# Antibody substitutions against a WYL domain-containing protein

The target is a WYL domain-containing protein from Pseudomonadota.

Target sequence: MTANYNQFRQAILAQRPVAFDYKGHRRLACPHVIGTKNGLEKVLTYQYGGGSSSGLPNGGEWRCLFVSEVFNVEVFDGEWHTGLNHSQPQTCVDEIDVQVTIPVNPNSRWA

Starting antibody, numbered sequentially along each chain: VH: EVKLEESGGGLVQPGGSMKLSCAASGFEFSLYKMDWVRQSPEKGLEWVAEIKAAIFKYAIHYAESVKGRFTVSRDDSKSSVYLQMNSLRAEDTGIYYCSGSSLAYWGQGTLVTVSA VL: QVVLTQSPGIMSASPGEKVTITCSASSSLSNMYWFQQKPGTSPKLWIYSISSLMSGVPARFRGSGSGTSYSLTISRMEAEDAATYYCQQRDDSVKTFGGGTKLEIK

The predicted pose of the binder on its target:
Amino acid sequence: MTANYNQFRQAILAQRPVAFDYKGHRRLACPHVIGTKNGLEKVLTYQYGGGSSSGLPNGGEWRCLFVSEVFNVEVFDGEWHTGLNHSQPQTCVDEIDVQVTIPVNPNSRWA
Amino acid sequence: EVKLEESGGGLVQPGGSMKLSCAASGFEFSLYKMDWVRQSPEKGLEWVAEIKAAIFKYAIHYAESVKGRFTVSRDDSKSSVYLQMNSLRAEDTGIYYCSGSSLAYWGQGTLVTVSA
Amino acid sequence: QVVLTQSPGIMSASPGEKVTITCSASSSLSNMYWFQQKPGTSPKLWIYSISSLMSGVPARFRGSGSGTSYSLTISRMEAEDAATYYCQQRDDSVKTFGGGTKLEIK
Repeated sequence: MTANYNQFRQAILAQRPVAFDYKGHRRLACPHVIGTKNGLEKVLTYQYGGGSSSGLPNGGEWRCLFVSEVFNVEVFDGEWHTGLNHSQPQTCVDEIDVQVTIPVNPNSRWA
Repeated sequence: EVKLEESGGGLVQPGGSMKLSCAASGFEFSLYKMDWVRQSPEKGLEWVAEIKAAIFKYAIHYAESVKGRFTVSRDDSKSSVYLQMNSLRAEDTGIYYCSGSSLAYWGQGTLVTVSA
Repeated sequence: QVVLTQSPGIMSASPGEKVTITCSASSSLSNMYWFQQKPGTSPKLWIYSISSLMSGVPARFRGSGSGTSYSLTISRMEAEDAATYYCQQRDDSVKTFGGGTKLEIK
């Protein structure tokens, strides 16, 4: 378990936002689910600030990230952000290690 | 492309003052902690100061060797970070680097020479 | 402040030799960072979080350690690995570097 994985994990448990680099952009996001899919460490985040190659819609967007590609992780005190549009159960992480407490809702959308 | 360009170095007498500037482009500057690191043949790499992003309330830390003499600041609207150096000593001579993303991005450095 | 002591200060290695550079800390740490610097260039972050290689760092490099004892290992020295290596701690609010290890090719 890498230091980055542990920082995301603790941020999920404490519901604290995270700043980090991913694919050439600094991002502000609230991680919601972390674990593995197909043996790879993955984290589902709600990105509410910073950049990305495809741009960021108003309010934010769910982003499924490879933990191995995350860099320069900083947990900070800020507002917790979560998605407003949930349509399906999340598919970013198959083997969940931790997740925020979110009511089960078959109409919830993760990404 | 990430770019960091230091400026403002030069020759200064002991006890003098100098202000270094670092202009950044190609990344989300206002979201990054910025650092000053210096290097001399005698001491190698020496971390000098950091100034955190606004989400950390611009918190500042200094190396013990420069506390009370150096002041770091930033202007997010200009994507720039500064180092005001006062009461300079010969031991402050070195190449001063601006660095971001927890020392992953580095400029080319600006030489500061403190000599009588 | 945390003092980092690197050993050796200077060393030479022939191509194919295993190289180990050590970094001792004056107090226990939870992480360690390593930088590579070649003459005339800025330092490069090489290894982060004890053992994670930066993108583009050859797989022959390894970082390890815990507590007060950390090391950077090259399994088989290559000419391009000749450089000065610095360790760094970030556990304290005052960041410190080790004194550096100059690695030369024989």

All structures and binding changes here are computational predictions, with no measurement to confirm them.

## 1. Heavy 102

Heavy Ser102, in CDR-H3, hydrogen-bonds to target Asn72. What follows from changing serine 102 to alanine?

Result: By the model, the variant is more likely to bind, and it becomes the incumbent, the best design so far. Ala102 packs against Asn72, suggesting that a small nonpolar contact serves better here than a hydroxyl.

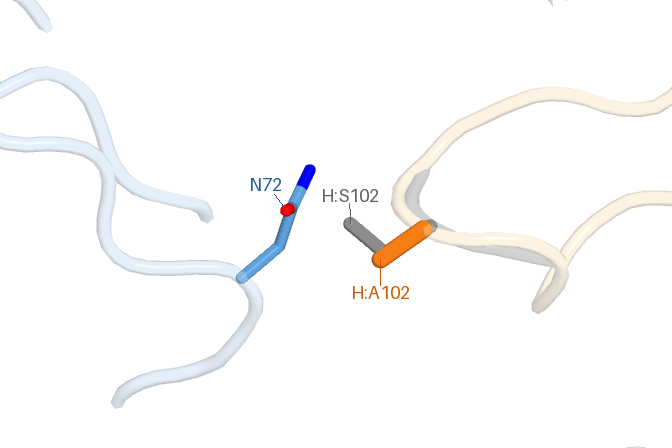
Heavy serine 102 to alanine beside target Asn72, with the old side chain gray, the new orange and target residues blue. Here and below, any dashes link polar atoms that lie close in one sampled model; the text counts only contacts that most of the models share.

## 2. Heavy 32, light 49

Heavy Tyr32 (CDR-H1) packs against target Asp21 and Arg26 and hydrogen-bonds to Asp21; light Ser49 (CDR-L2) grazes target Ala3. How do tyrosine 32 to phenylalanine and serine 49 to aspartate fare together?

Result: Binding is predicted to be less likely. Asp49 hydrogen-bonds to target Asn4, but Phe32 keeps only Arg26. Losing the hydroxyl that reached Asp21 may contribute.

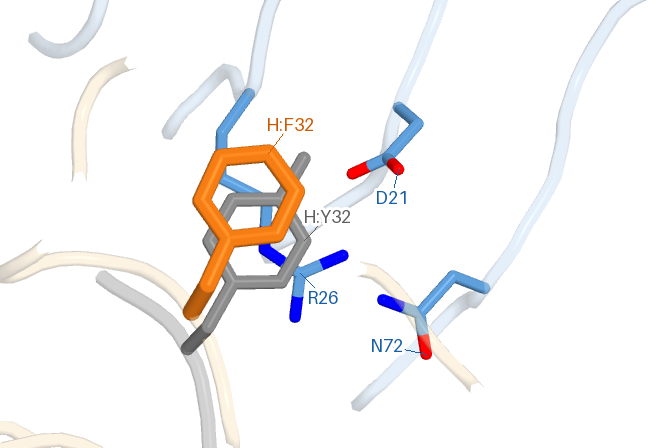
Heavy tyrosine 32 to phenylalanine, with target Asp21, Arg26 and Asn72.

## 3. Heavy 56, light 30 and 90

Heavy Phe56 (CDR-H2) lies against target Glu74, Val75 and Phe76; light Ser30 (CDR-L1) and Arg90 (CDR-L3) make no steady contact. What about phenylalanine 56 to leucine, serine 30 to alanine and arginine 90 to glutamine?

Result: The model rates this variant more likely to bind, making it the incumbent. Leu56 keeps Glu74 and Phe76, Ala30 packs against target Ala3, and Gln90 stays off the target. Heavy Lys52 gains a salt bridge to Glu74, perhaps given room by the smaller leucine, though no substitution can be credited alone.

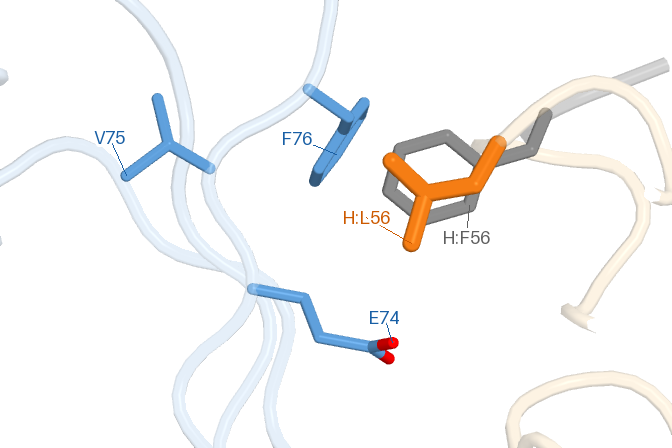
Heavy phenylalanine 56 to leucine, with target Glu74, Val75 and Phe76.

## 4. Heavy 56, 101 and 102

Heavy Leu56 packs against target Glu74 and Phe76, and Ala102 against Asn72; heavy Ser101 (CDR-H3) hydrogen-bonds to target Asp21. Where do leucine 56 to valine, serine 101 to tyrosine and alanine 102 to serine lead?

Result: The variant is far less likely to bind, by the model, which finds no reliable placement for it. Tyrosine may crowd the space beside Asp21, and Ser102 undoes an earlier gain.

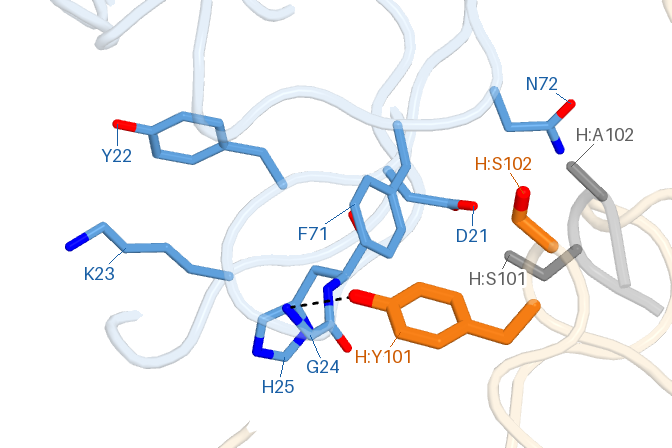
Heavy serine 101 to tyrosine and alanine 102 to serine, near target Asp21, Phe71 and Asn72.

## 5. Heavy 28

Heavy Glu28 (CDR-H1) only brushes target Arg26, Gly50 and Gly51. Does glutamate 28 to aspartate matter?

Result: The predicted likelihood of binding is about the same, so the incumbent stays. The shorter Asp28 has no steady contact, suggesting that those glancing touches contribute little.

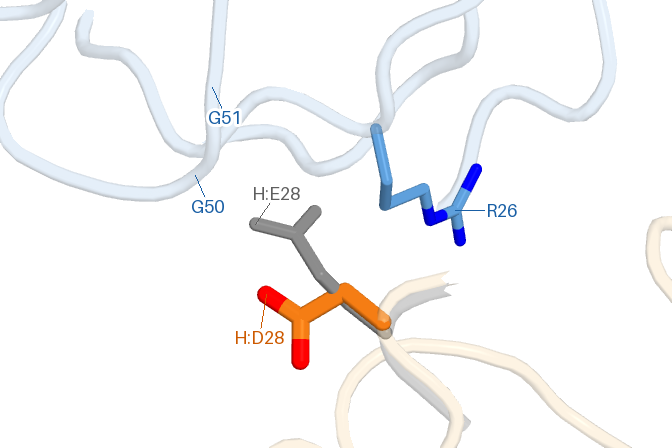
Heavy glutamate 28 to aspartate, with target Arg26, Gly50 and Gly51.

## 6. Heavy 33 and 104, light 31

Heavy Lys33 (CDR-H1) grazes target Glu74, heavy Ala104 (CDR-H3) packs against target Phe71, and light Asn31 (CDR-L1) skims target Ala3 and Asn4. What comes of lysine 33 to glutamate, alanine 104 to serine and asparagine 31 to phenylalanine?

Result: Modelled binding becomes far less likely, with no dependable arrangement of the complex. Glu33 could repel Glu74, or Phe31 could crowd the target's N-terminal helix.

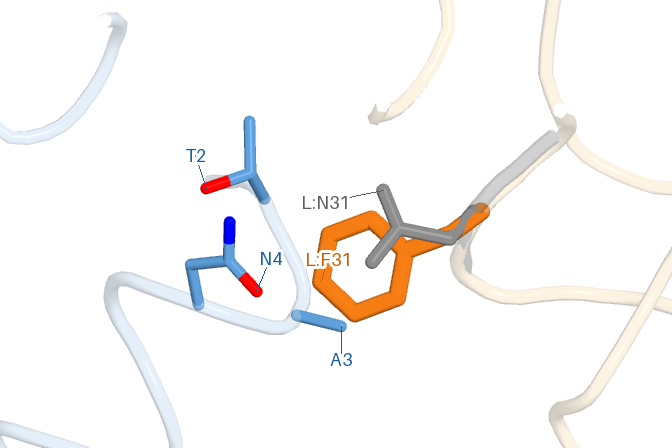
Light asparagine 31 to phenylalanine, overlaid on the earlier pose, with target Thr2, Ala3 and Asn4.

## 7. Heavy 52, light 49

Heavy Lys52 (CDR-H2) forms a salt bridge with target Glu74, and light Ser49 now hydrogen-bonds to target Asn4. What happens with lysine 52 to serine and serine 49 to tyrosine?

Result: By the model, binding is about as likely as before, and neither is kept. Ser52 loses the bridge, while Tyr49 packs against target Asn4 and Phe71 and hydrogen-bonds to Asn72's backbone. Gain and loss may cancel.

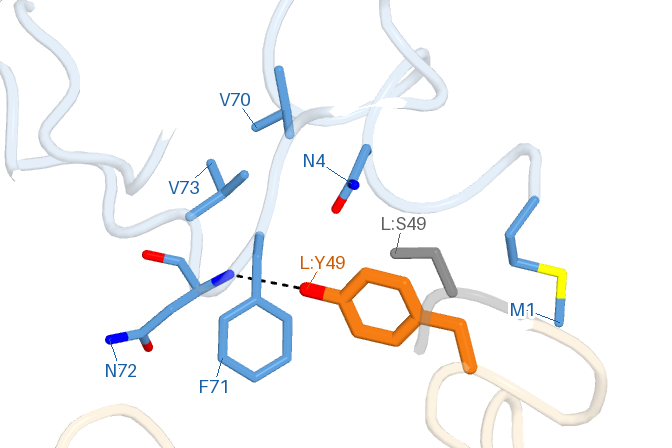
Light serine 49 to tyrosine, near target Asn4, Phe71 and Asn72.

## 8. Heavy 101

Heavy Ser101 hydrogen-bonds to Asp21, on a target strand. How does serine 101 to threonine compare?

Result: The model finds this variant less likely to bind. Thr101 hydrogen-bonds to both Asp21 and target Asn72, so the contacts do not explain the decline. Its extra methyl may fit poorly.

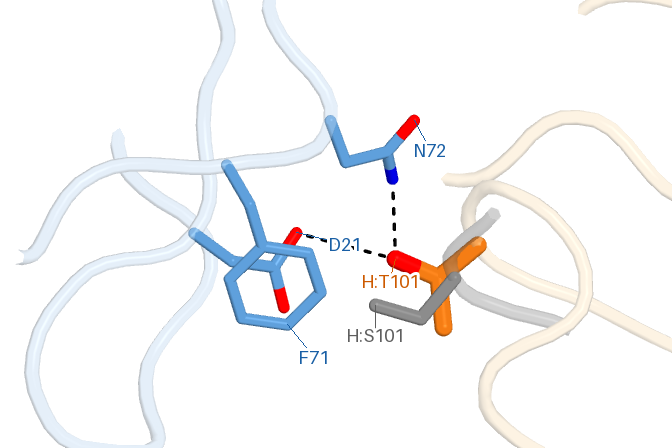
Heavy serine 101 to threonine, with target Asp21, Phe71 and Asn72.

## 9. Heavy 52 and 55, light 49

Heavy Lys52 pairs with target Glu74, heavy Ile55 (CDR-H2) packs against target Phe76, and light Ser49 bonds to target Asn4. What about lysine 52 to phenylalanine, isoleucine 55 to asparagine and serine 49 to leucine?

Result: Binding is far less likely, by the model, and the antibody cannot be placed with confidence. Plausibly, nonpolar groups now face polar partners while a polar amide faces Phe76.

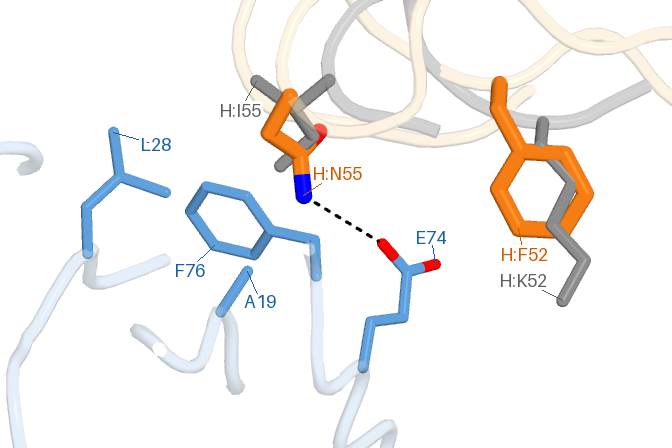
Heavy isoleucine 55 to asparagine and lysine 52 to phenylalanine, with target Ala19, Leu28, Glu74 and Phe76.

## 10. Heavy 32, light 48

Heavy Tyr32 packs against target Asp21 and Arg26 and now hydrogen-bonds to Arg26's backbone; light framework Tyr48 rests against target Phe71. What do tyrosine 32 to valine and tyrosine 48 to glutamine do?

Result: The pair is computed to be less likely to bind. Val32 keeps only its packing with Arg26, and Gln48 still meets Phe71. The broad aromatic rings probably cover these surfaces better.

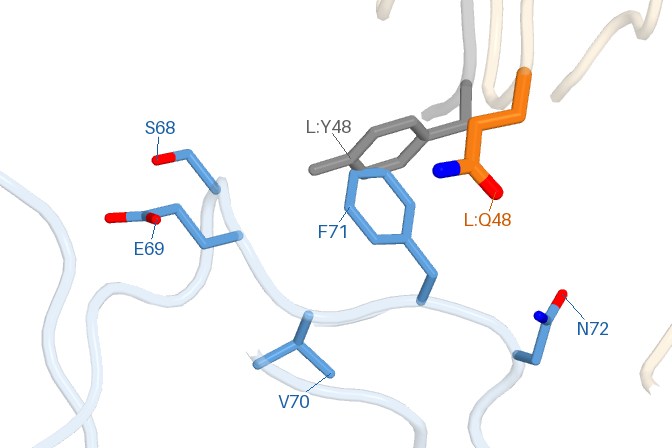
Light tyrosine 48 to glutamine, with target Ser68 through Asn72.

## 11. Heavy 104, light 31

Heavy Ala104 packs against target Phe71, while light Asn31 lightly touches target Ala3 and Asn4. How do alanine 104 to glycine and asparagine 31 to aspartate fare?

Result: This variant is more likely to bind, by the model, and becomes the incumbent. Gly104 has no steady contact, and Asp31 packs against Ala3. A negative charge may suit the start of the target's helix, though the two effects are not separated.

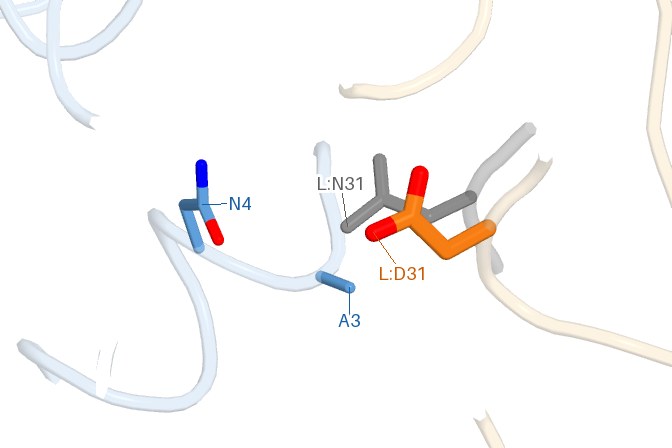
Light asparagine 31 to aspartate, with target Ala3 and Asn4.

## 12. Heavy 53 and 55, light 91

Heavy Ile55 packs against target Phe76; heavy Ala53 (CDR-H2) and light Asp91 (CDR-L3) lack steady contacts. What follows from alanine 53 to serine, isoleucine 55 to leucine and aspartate 91 to glycine?

Result: Predicted binding is essentially unchanged, and the incumbent stays. Leu55 keeps Phe76 while the others remain off the target, suggesting that either hydrophobic isomer serves.

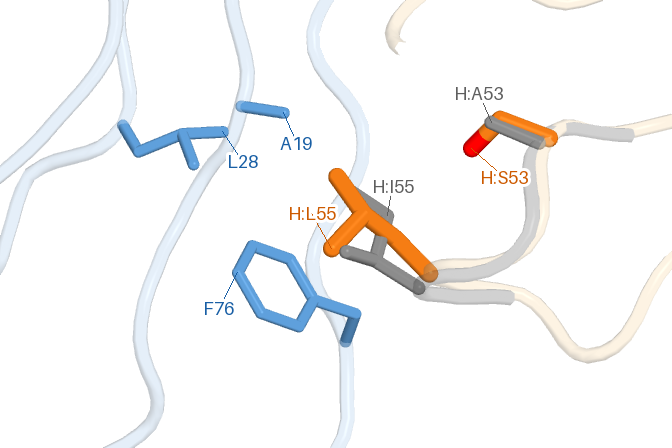
Heavy isoleucine 55 to leucine and alanine 53 to serine, with target Ala19, Leu28 and Phe76.

## 13. Heavy 52

In the incumbent, heavy Lys52 only grazes target Glu74. What is the effect of lysine 52 to valine?

Result: The model makes binding less likely. Val52 also grazes Glu74, so contacts explain little. Lysine's charge may help even without a steady salt bridge.

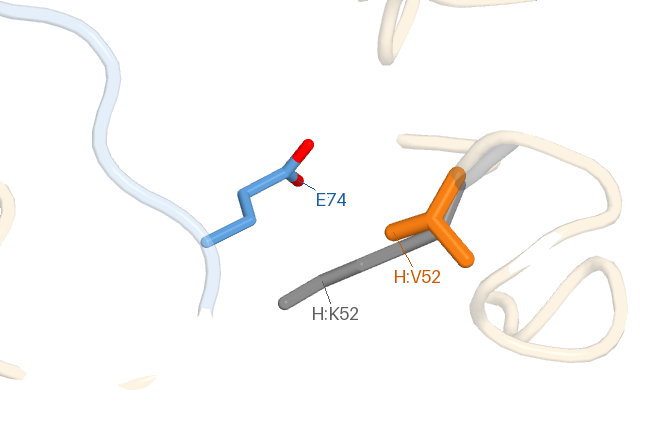
Heavy lysine 52 to valine, with target Glu74.

## 14. Heavy 28 and 55, light 32

Heavy Glu28 brushes target Arg26, Gly50 and Gly51, heavy Ile55 meets target Phe76, and light Met32 (CDR-L1) has no steady contact. What about glutamate 28 to aspartate, isoleucine 55 to leucine and methionine 32 to valine?

Result: The variant is about as likely to bind, by the model, and is not kept. Leu55 adds target Ala19, while Asp28 and Val32 make no steady contact. These conservative substitutions appear tolerated.

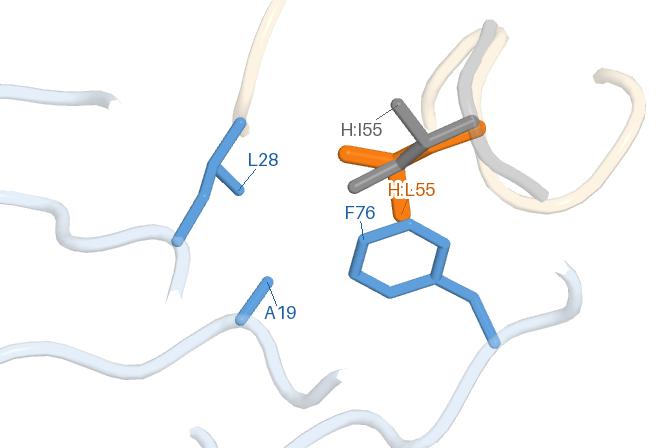
Heavy isoleucine 55 to leucine, with target Ala19, Leu28 and Phe76.

## 15. Heavy 55, light 31

Heavy Ile55 packs against target Phe76, and light Asp31 against target Ala3. Where do isoleucine 55 to leucine and aspartate 31 to asparagine lead?

Result: The predicted chance of binding falls sharply, despite added contacts. Leu55 also reaches target Ala19 and Leu28, and Asn31 adds a hydrogen bond to target Asn4. Since Leu55 was tolerated in other variants, losing aspartate's charge is the likelier cause.

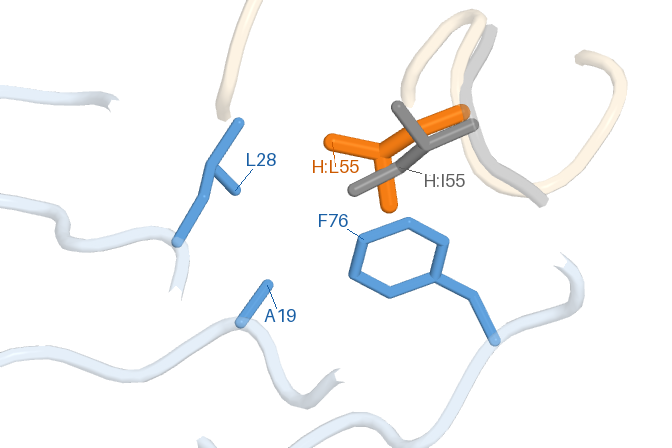
Heavy isoleucine 55 to leucine, beside target Ala19, Leu28 and Phe76.

## 16. Heavy 31 and 101, light 48

Heavy Leu31 (CDR-H1) holds target Arg26 through packing and a backbone hydrogen bond, heavy Ser101 bonds to target Asp21, and light Tyr48 meets target Phe71. What comes of leucine 31 to glutamate, serine 101 to leucine and tyrosine 48 to methionine?

Result: By the model, this variant is far less likely to bind. It docks differently, with Glu31 near the like-charged Asp21, Leu101 grazing target Asn72 and Met48 against target Ala3. Repulsion and the lost hydroxyl probably contribute.

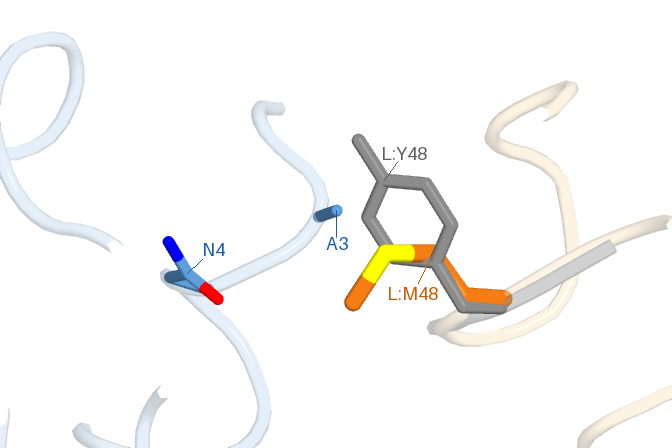
Light tyrosine 48 to methionine, with the old binder overlaid on the new pose, beside target Ala3 and Asn4.

## What the predictions favor

Variant 11 is the best overall, carrying heavy Leu56, Ala102 and Gly104 and light Ala30, Asp31 and Gln90. By the model, it is far more likely to bind than the starting antibody, with moderate confidence in its interface.

Final antibody: VH: EVKLEESGGGLVQPGGSMKLSCAASGFEFSLYKMDWVRQSPEKGLEWVAEIKAAILKYAIHYAESVKGRFTVSRDDSKSSVYLQMNSLRAEDTGIYYCSGSALGYWGQGTLVTVSA VL: QVVLTQSPGIMSASPGEKVTITCSASSSLADMYWFQQKPGTSPKLWIYSISSLMSGVPARFRGSGSGTSYSLTISRMEAEDAATYYCQQQDDSVKTFGGGTKLEIK

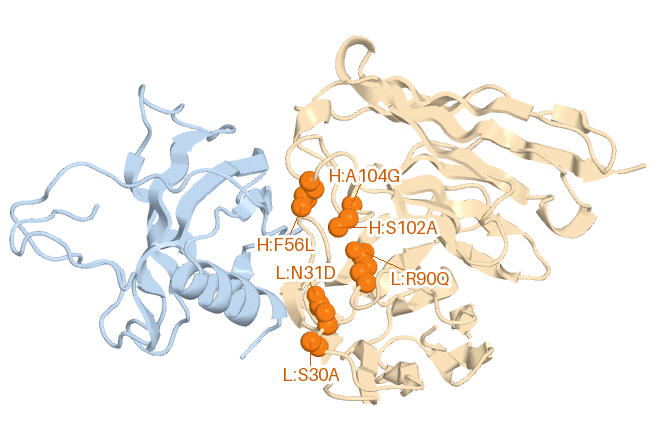
The final complex, with the target pale blue, the antibody pale orange and side chains differing from the start as orange spheres.

On the heavy chain, the predictions favor small residues in CDR-H3: Ser101 bonding to target Asp21, and Ala102 against target Asn72. Leu31 and Tyr32 cover target Arg26, hydrophobic side chains at 55 and 56 meet target Phe76, and lysine at 52 suits nearby target Glu74.

On the light chain, they favor Asp31 by target Ala3 and aromatic Tyr48 against target Phe71, with Ser49 and Ser52 hydrogen-bonding to target Asn4 and the Ser68 backbone, respectively.

They disfavor enlarging heavy 101 or putting a nonpolar residue at heavy 52. Combined substitutions also warn, less directly, against acids near target Asp21 or Glu74, removing heavy Tyr32 and neutralizing light Asp31. Added contacts alone do not ensure better predicted binding.